Engineer: The target is the ATP-dependent Clp protease adapter protein ClpS from Gammaproteobacteria: MNDEIVIIKASHDDTLVTPKTADPIVQEPPRYRVVLLNDDYTPMDFVVEVLQKFFGKSQHDAVRIMLEVHHQGRGVAGIFTPDIAETKAAMVNDYSRANGHPLTAVTERDD

The starting design is a 65-residue minibinder: MDRDERDEILEEFEEMIEELEQEEEEAKDGDHSEDEREELLILLEIMIREFISENKSEGGEAYYL

Where does it sit?

Analyst: Its two helices lie against the target's Met44, Asp45 and the helical stretch from Gln59 to His71. Its tail ends in Leu65, which nestles among the target's Asn38, Thr42, Val47, Met66 and Val69 and makes backbone hydrogen bonds to Thr42 and His70. No binder here has been made or tested; all structures and binding effects are predictions.

Engineer: True or false: changing the binder's leucine 10 to isoleucine and leucine 65 to serine would improve binding.

Analyst: False, it is predicted to underperform. Binder Leu10 rests on the target's Met44, and Leu65 fills a largely nonpolar pocket. Serine is probably too small and polar for that pocket, but the mutant has no reliable pose to inspect.

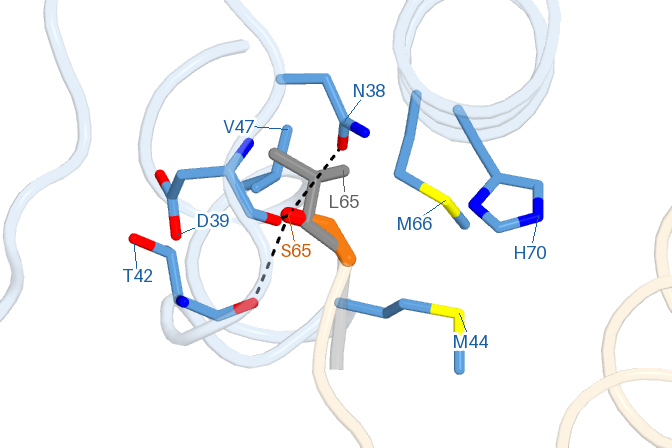
Leucine 65 to serine near the target's Thr42, Val47 and Met66, with the old side chain gray, the new one orange and target residues blue. In every panel, a dashed line is a polar contact in that particular model; the text goes by what most predictions agree on, which may be fewer bonds.

Engineer: With glutamate 24 to lysine and alanine 62 to threonine, is binding tightened or loosened?

Analyst: Loosened, by the look of the prediction. Binder Glu24 only grazes the target's His60, and Ala62 has no lasting contact. The mutant cannot be placed confidently, and those contacts don't explain why.

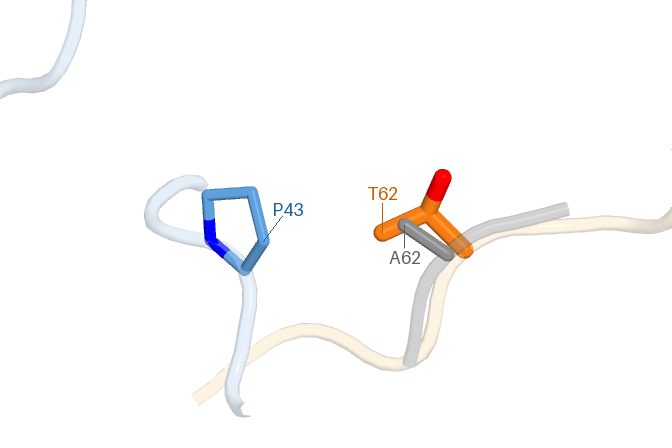
Alanine 62 to threonine, with the target's Pro43.

Engineer: Is binding preserved, improved or reduced following isoleucine 52 to lysine and leucine 65 to valine?

Analyst: Reduced, in the model. The pose is again uncertain. Lysine puts a charge where binder Ile52 meets the target's Met44 and Asp45, and valine may be too short for the pocket. Either could be responsible.

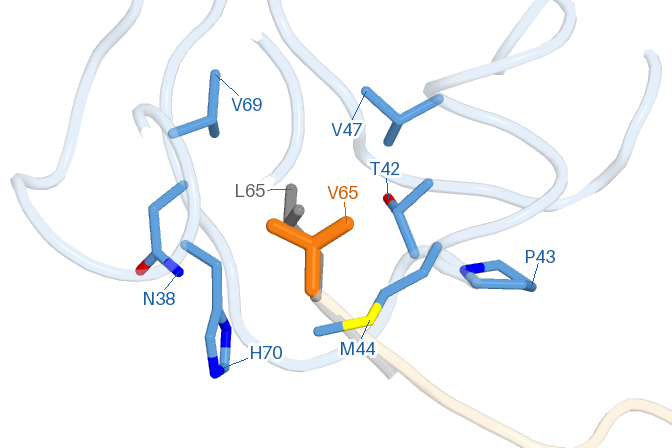
Leucine 65 to valine, with the target's Thr42, Val47 and Val69.

Engineer: Would leucine 44 to phenylalanine with leucine 65 to lysine outperform the starting design?

Analyst: No, it is expected to underperform. No dependable pose emerges. Phenylalanine adds bulk where binder Leu44 touches the target's His60, and burying lysine's charge in the pocket is probably costly.

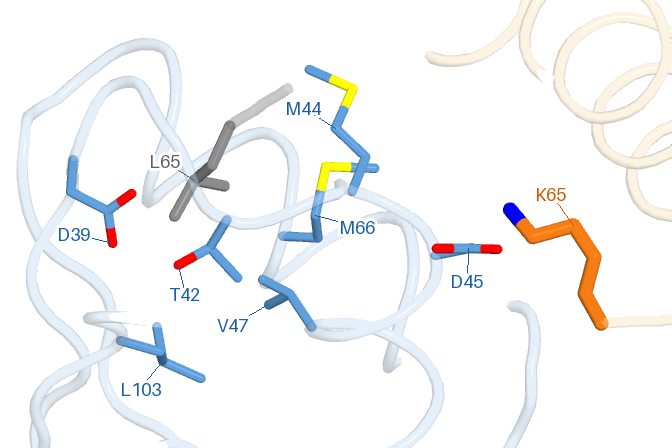
Leucine 65 to lysine, laid onto the earlier design's pose, with the target's Thr42, Val47 and Met66.

Engineer: Do isoleucine 17 to leucine, glutamate 45 to valine and arginine 49 to isoleucine tighten or loosen binding?

Analyst: They tighten it greatly, as predicted, and this becomes the best design so far. Binder Glu45 only brushes the target's Gln59, and Arg49 has no stable contact. Now Val45 sits against the target's Gln59 and His60, and Ile49 against its Val48, Gln59 and Val63. Binder Leu17 touches more lightly than Ile17, while Glu21 gains a hydrogen bond to the target's His60. The new nonpolar surface plausibly helps, though no replacement is isolated.

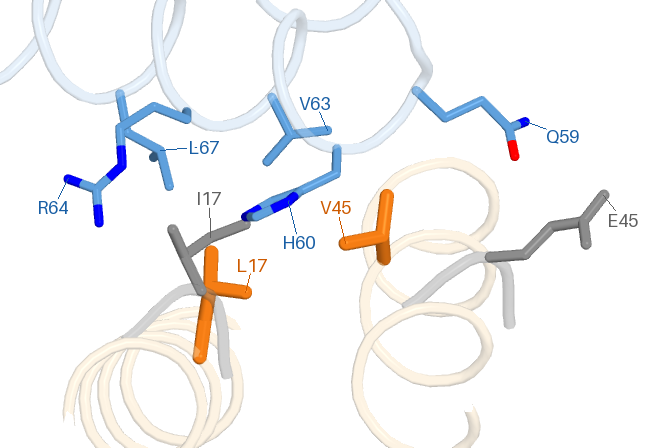
Isoleucine 17 to leucine and glutamate 45 to valine, with the target's Gln59, His60, Val63 and Arg64.

Engineer: From there, do leucine 17 to valine and tyrosine 64 to lysine preserve, improve or reduce binding?

Analyst: They reduce predicted binding. Binder position 17 stays marginal. Binder Tyr64 covers the target's loop from Asp40 to Pro43, whereas lysine keeps only Tyr41, suggesting that a broad ring suits this surface.

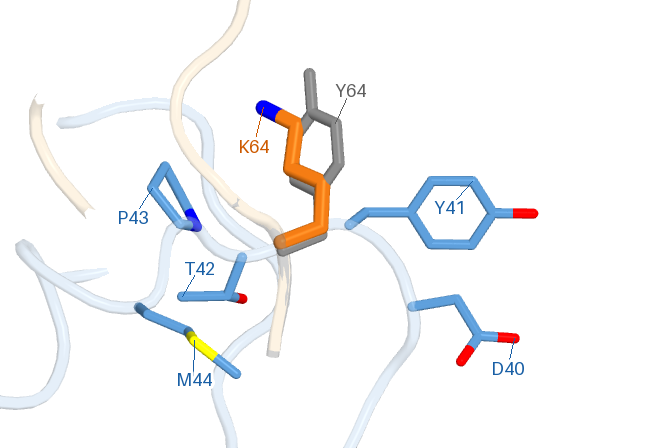
Tyrosine 64 to lysine, with the target's Asp40, Tyr41, Thr42 and Pro43.

Engineer: True or false: glutamate 21 to aspartate, leucine 41 to valine and leucine 65 to arginine would beat the best design so far.

Analyst: False, the mutant is computed to fall behind. Binder Asp21 keeps the bonds to the target's His60 and Arg64, and Val41 still touches His60. But Arg65 loses the pocket, the pose shifts, and binder Tyr63 lets go of the target's Met44. The dislodged tail is the likeliest cause.

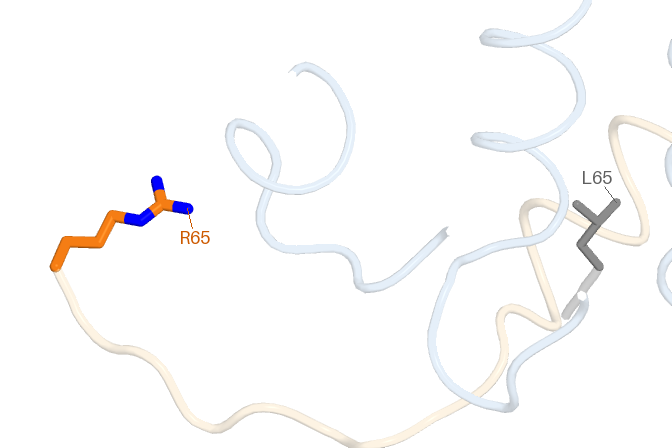
Leucine 65 to arginine, with the old binder laid onto the new pose and no target residue close enough to draw.

Engineer: With aspartate 35 to valine, is binding tightened or loosened?

Analyst: Tightened, according to the model, so the replacement is carried forward. Neither side chain at this position in the binder's second helix steadily touches the target, so contacts don't explain the gain.

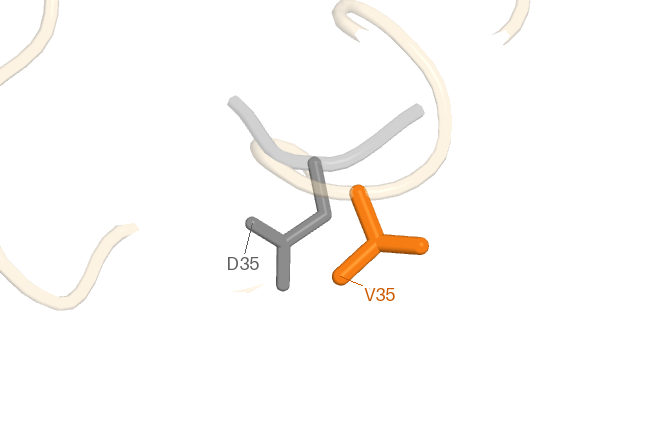
Aspartate 35 to valine, with no target residue close enough to draw.

Engineer: Is binding preserved, improved or reduced by glutamate 21 to aspartate alone?

Analyst: Reduced, the prediction says. Binder Glu21 hydrogen-bonds to the target's His60 and forms a salt bridge with its Arg64. Asp21 meets the target's His71 instead, and binder Ser53 and Lys56 lose their bonds to the target's Asp45. The shorter acid seems to hold this arrangement less reliably.

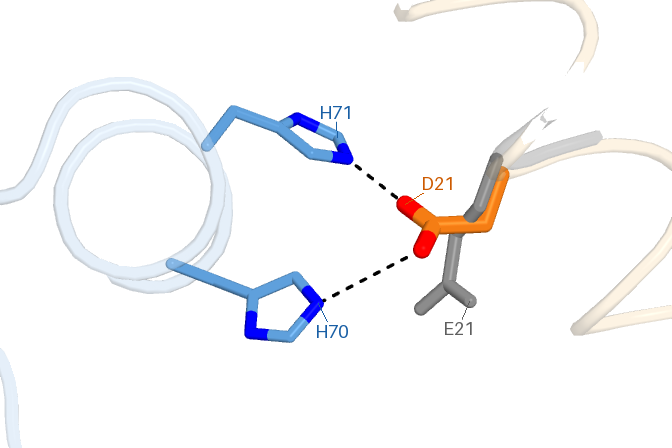
Glutamate 21 to aspartate, with the old binder laid onto the new pose, near the target's His70 and His71.

Engineer: Would lysine 56 to proline outperform the best design so far?

Analyst: No, the two are predicted to roughly tie, and lysine stays. Proline removes the salt bridge to the target's Asp45, and the pose shifts. Binder Leu10 and Glu14 lose contacts, while Glu39, Leu41 and Ile42 gain some with the target's His60 or Leu67, perhaps compensating.

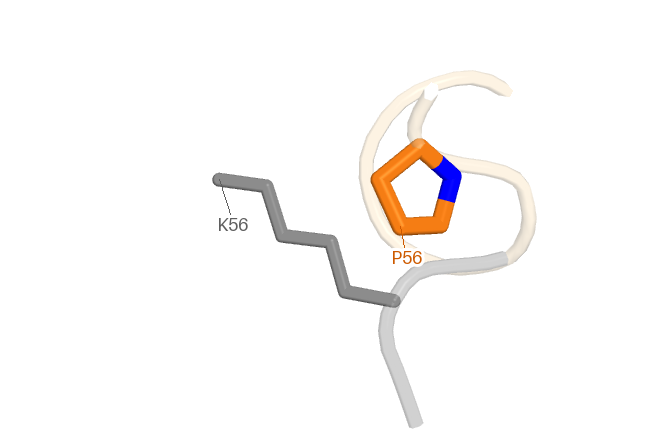
Lysine 56 to proline, with the old binder laid onto the new pose and no target residue close enough to draw.

Engineer: Do isoleucine 46 to aspartate and tyrosine 63 to leucine tighten or loosen binding?

Analyst: They tighten it in the model, and both are kept. Binder position 46 still just skims the target's Gln59. Binder Leu63 lies against the target's Met44 as tyrosine does, with the same backbone hydrogen bond, so the ring appears dispensable. The unchanged contacts leave the gain unexplained.

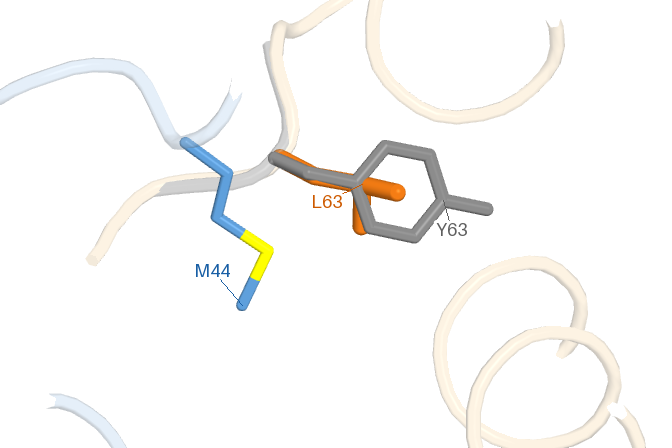
Tyrosine 63 to leucine, with the target's Met44.

Engineer: Is binding preserved, improved or reduced following methionine 1 to valine, glutamate 14 to lysine and leucine 40 to glutamate?

Analyst: Reduced, as computed. Binder positions 1 and 40 stay off the interface. Lys14 still touches the target's His71 but loses glutamate's hydrogen bond to it and the contact with its Leu67. Binder Glu21 also loses its salt bridge. These losses may outweigh the contacts gained elsewhere.

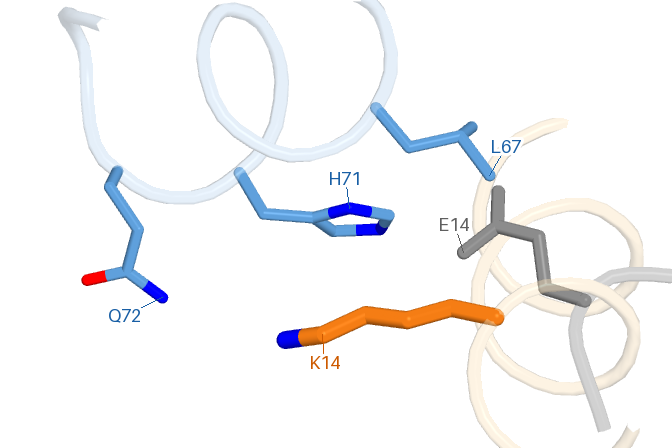
Glutamate 14 to lysine, with the target's Leu67, His71 and Gln72.

Engineer: True or false: glutamate 21 to arginine, isoleucine 42 to serine and isoleucine 48 to valine would beat the best design so far.

Analyst: False, the mutant is predicted to do far worse. Binder Val48 still meets the target's Val63, and position 42 has no firm contact either way. Arg21 gives up the bonds to the target's His60 and Arg64, making the charge reversal the main suspect.

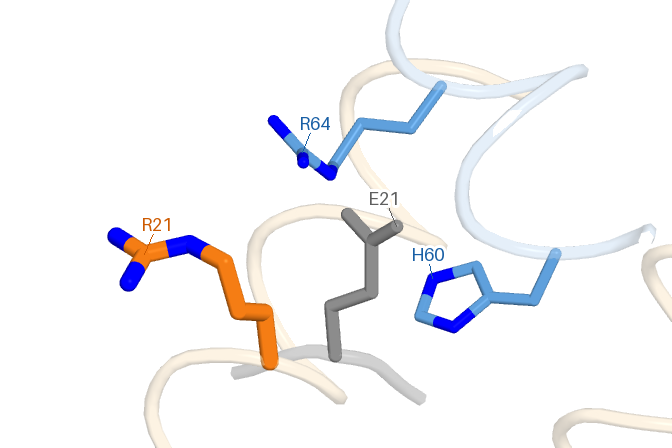
Glutamate 21 to arginine, with the target's His60 and Arg64.

Engineer: And with glutamate 8 to arginine, glutamate 21 to arginine and isoleucine 42 to serine, tighter or looser?

Analyst: Much looser, by prediction. Binder positions 8 and 42 remain away from the target. Arg21 sits close to the target's Arg64, probably turning an attraction into a repulsion.

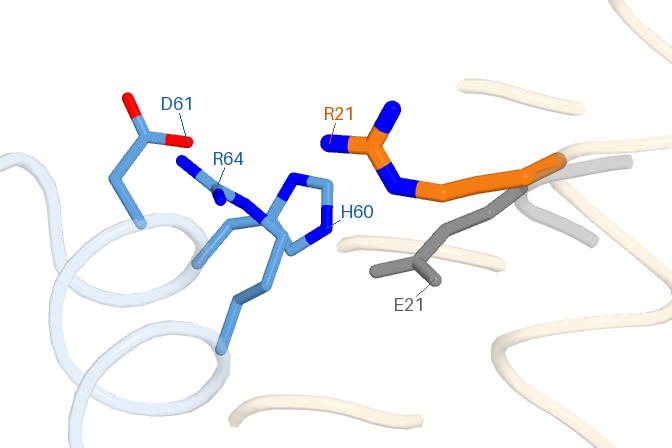
Glutamate 21 to arginine, with the target's His60, Asp61 and Arg64.

Engineer: Does glutamate 11 to arginine preserve, improve or reduce binding?

Analyst: It reduces modelled binding. Neither side chain at this position in the binder's first helix makes a persistent target contact, so the interface offers no explanation.

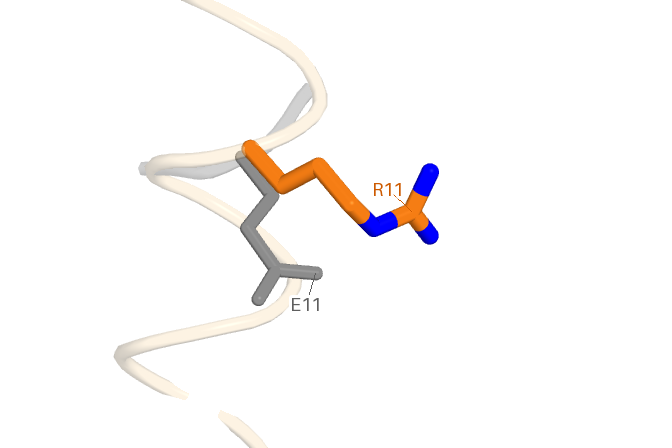
Glutamate 11 to arginine, with no target residue close enough to draw.

Engineer: Would leucine 17 to tyrosine with glutamate 18 to tyrosine outperform the best design so far?

Analyst: No, it is expected to underperform badly. Both original residues touch the target only lightly. Binder Tyr17 now presses on the target's Arg64 and Tyr18 grazes its Glu68, but binder Glu21 and Leu41 lose the target's His60. The bulky rings may disturb that fit.

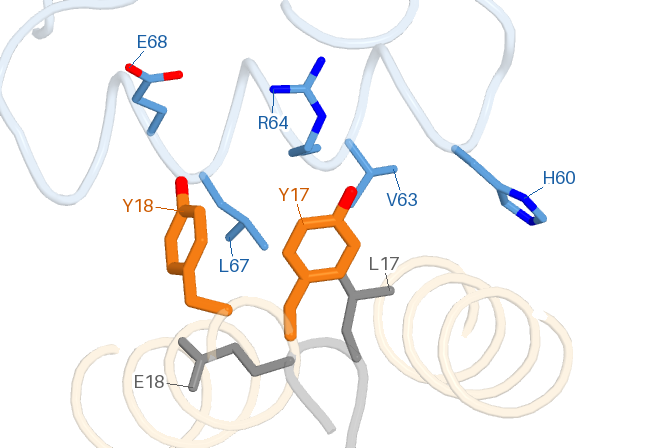
Leucine 17 to tyrosine and glutamate 18 to tyrosine, with the target's His60, Arg64 and Glu68.

Engineer: With glutamate 24 to lysine and isoleucine 42 to serine, is binding tightened or loosened?

Analyst: Seemingly neither in the model, and neither replacement is kept. Both positions lack steady target contacts before and after, and binder Ile49 slips off the target's Val48 at little apparent cost.

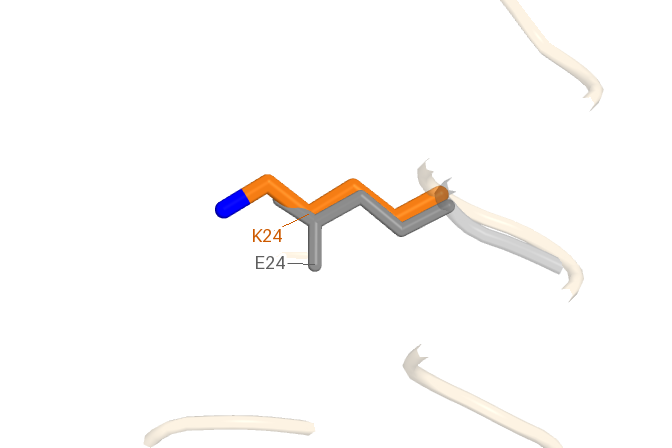
Glutamate 24 to lysine, with no target residue close enough to draw.

Engineer: Is binding preserved, improved or reduced following just glutamate 21 to arginine and isoleucine 42 to serine?

Analyst: Greatly reduced, as predicted. Binder Arg21 holds neither His60 nor Arg64 of the target. Since binder Ser42 is tolerated alongside Lys24, the loss most likely comes from position 21.

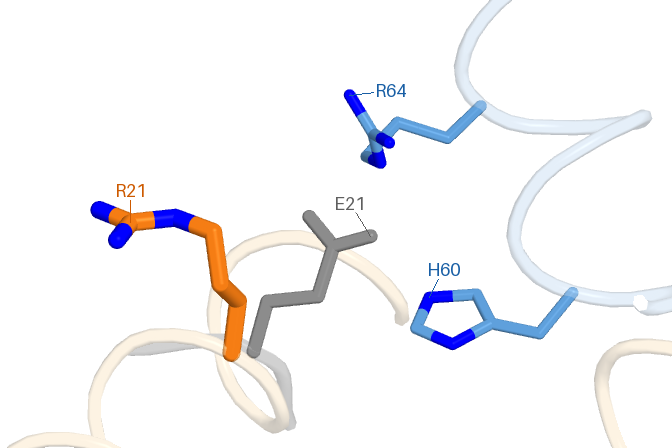
Glutamate 21 to arginine, with the target's His60 and Arg64.

Engineer: True or false: leucine 65 to lysine alone would outperform the best design so far.

Analyst: False, its predicted binding is far weaker. Binder Lys65 loses the pocket and both backbone hydrogen bonds, the pose shifts, and neighboring Leu63 comes off the target's Met44. Leucine appears to anchor the whole tail.

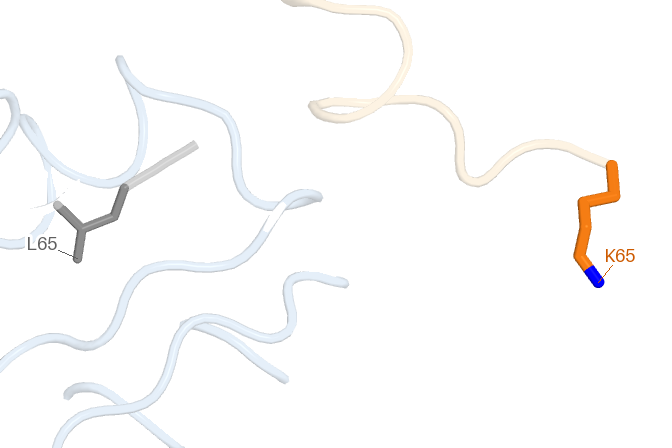
Leucine 65 to lysine, with the old binder laid onto the new pose and no target residue close enough to draw.

Engineer: Which design is best overall?

Analyst: The one combining isoleucine 17 to leucine, aspartate 35 to valine, glutamate 45 to valine, isoleucine 46 to aspartate, arginine 49 to isoleucine and tyrosine 63 to leucine. It is predicted to bind far better than the start, with a confidently modelled interface.

Its sequence is MDRDERDEILEEFEEMLEELEQEEEEAKDGDHSEVEREELLILLVDMIIEFISENKSEGGEALYL

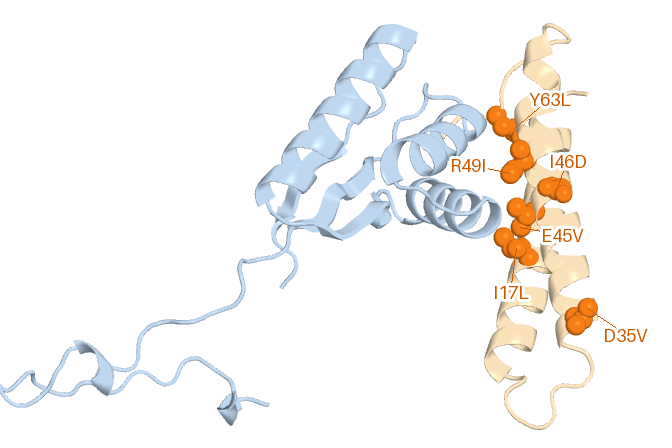
The whole final complex, with the target pale blue, the binder pale orange and side chains that differ from the start as orange spheres.

Engineer: So what does this target want from a binder?

Analyst: The predictions favor a terminal leucine at binder position 65, filling the pocket lined by the target's Val47, Met66 and Val69. Beside it, they favor tyrosine at 64 over the target's loop, and a residue at 63, such as leucine, that rests on the target's Met44 and bonds to its backbone.

On the binder's first helix, they favor glutamate at 21 for the target's His60 and Arg64, and probably at 14 for its His71. On the second, they favor nonpolar side chains at 45, 48, 49 and 52, covering the target's Met44, Val48, Gln59 and Val63.

They argue against charged or small residues at binder position 65, arginine or the shorter aspartate at 21, and paired bulky rings at 17 and 18.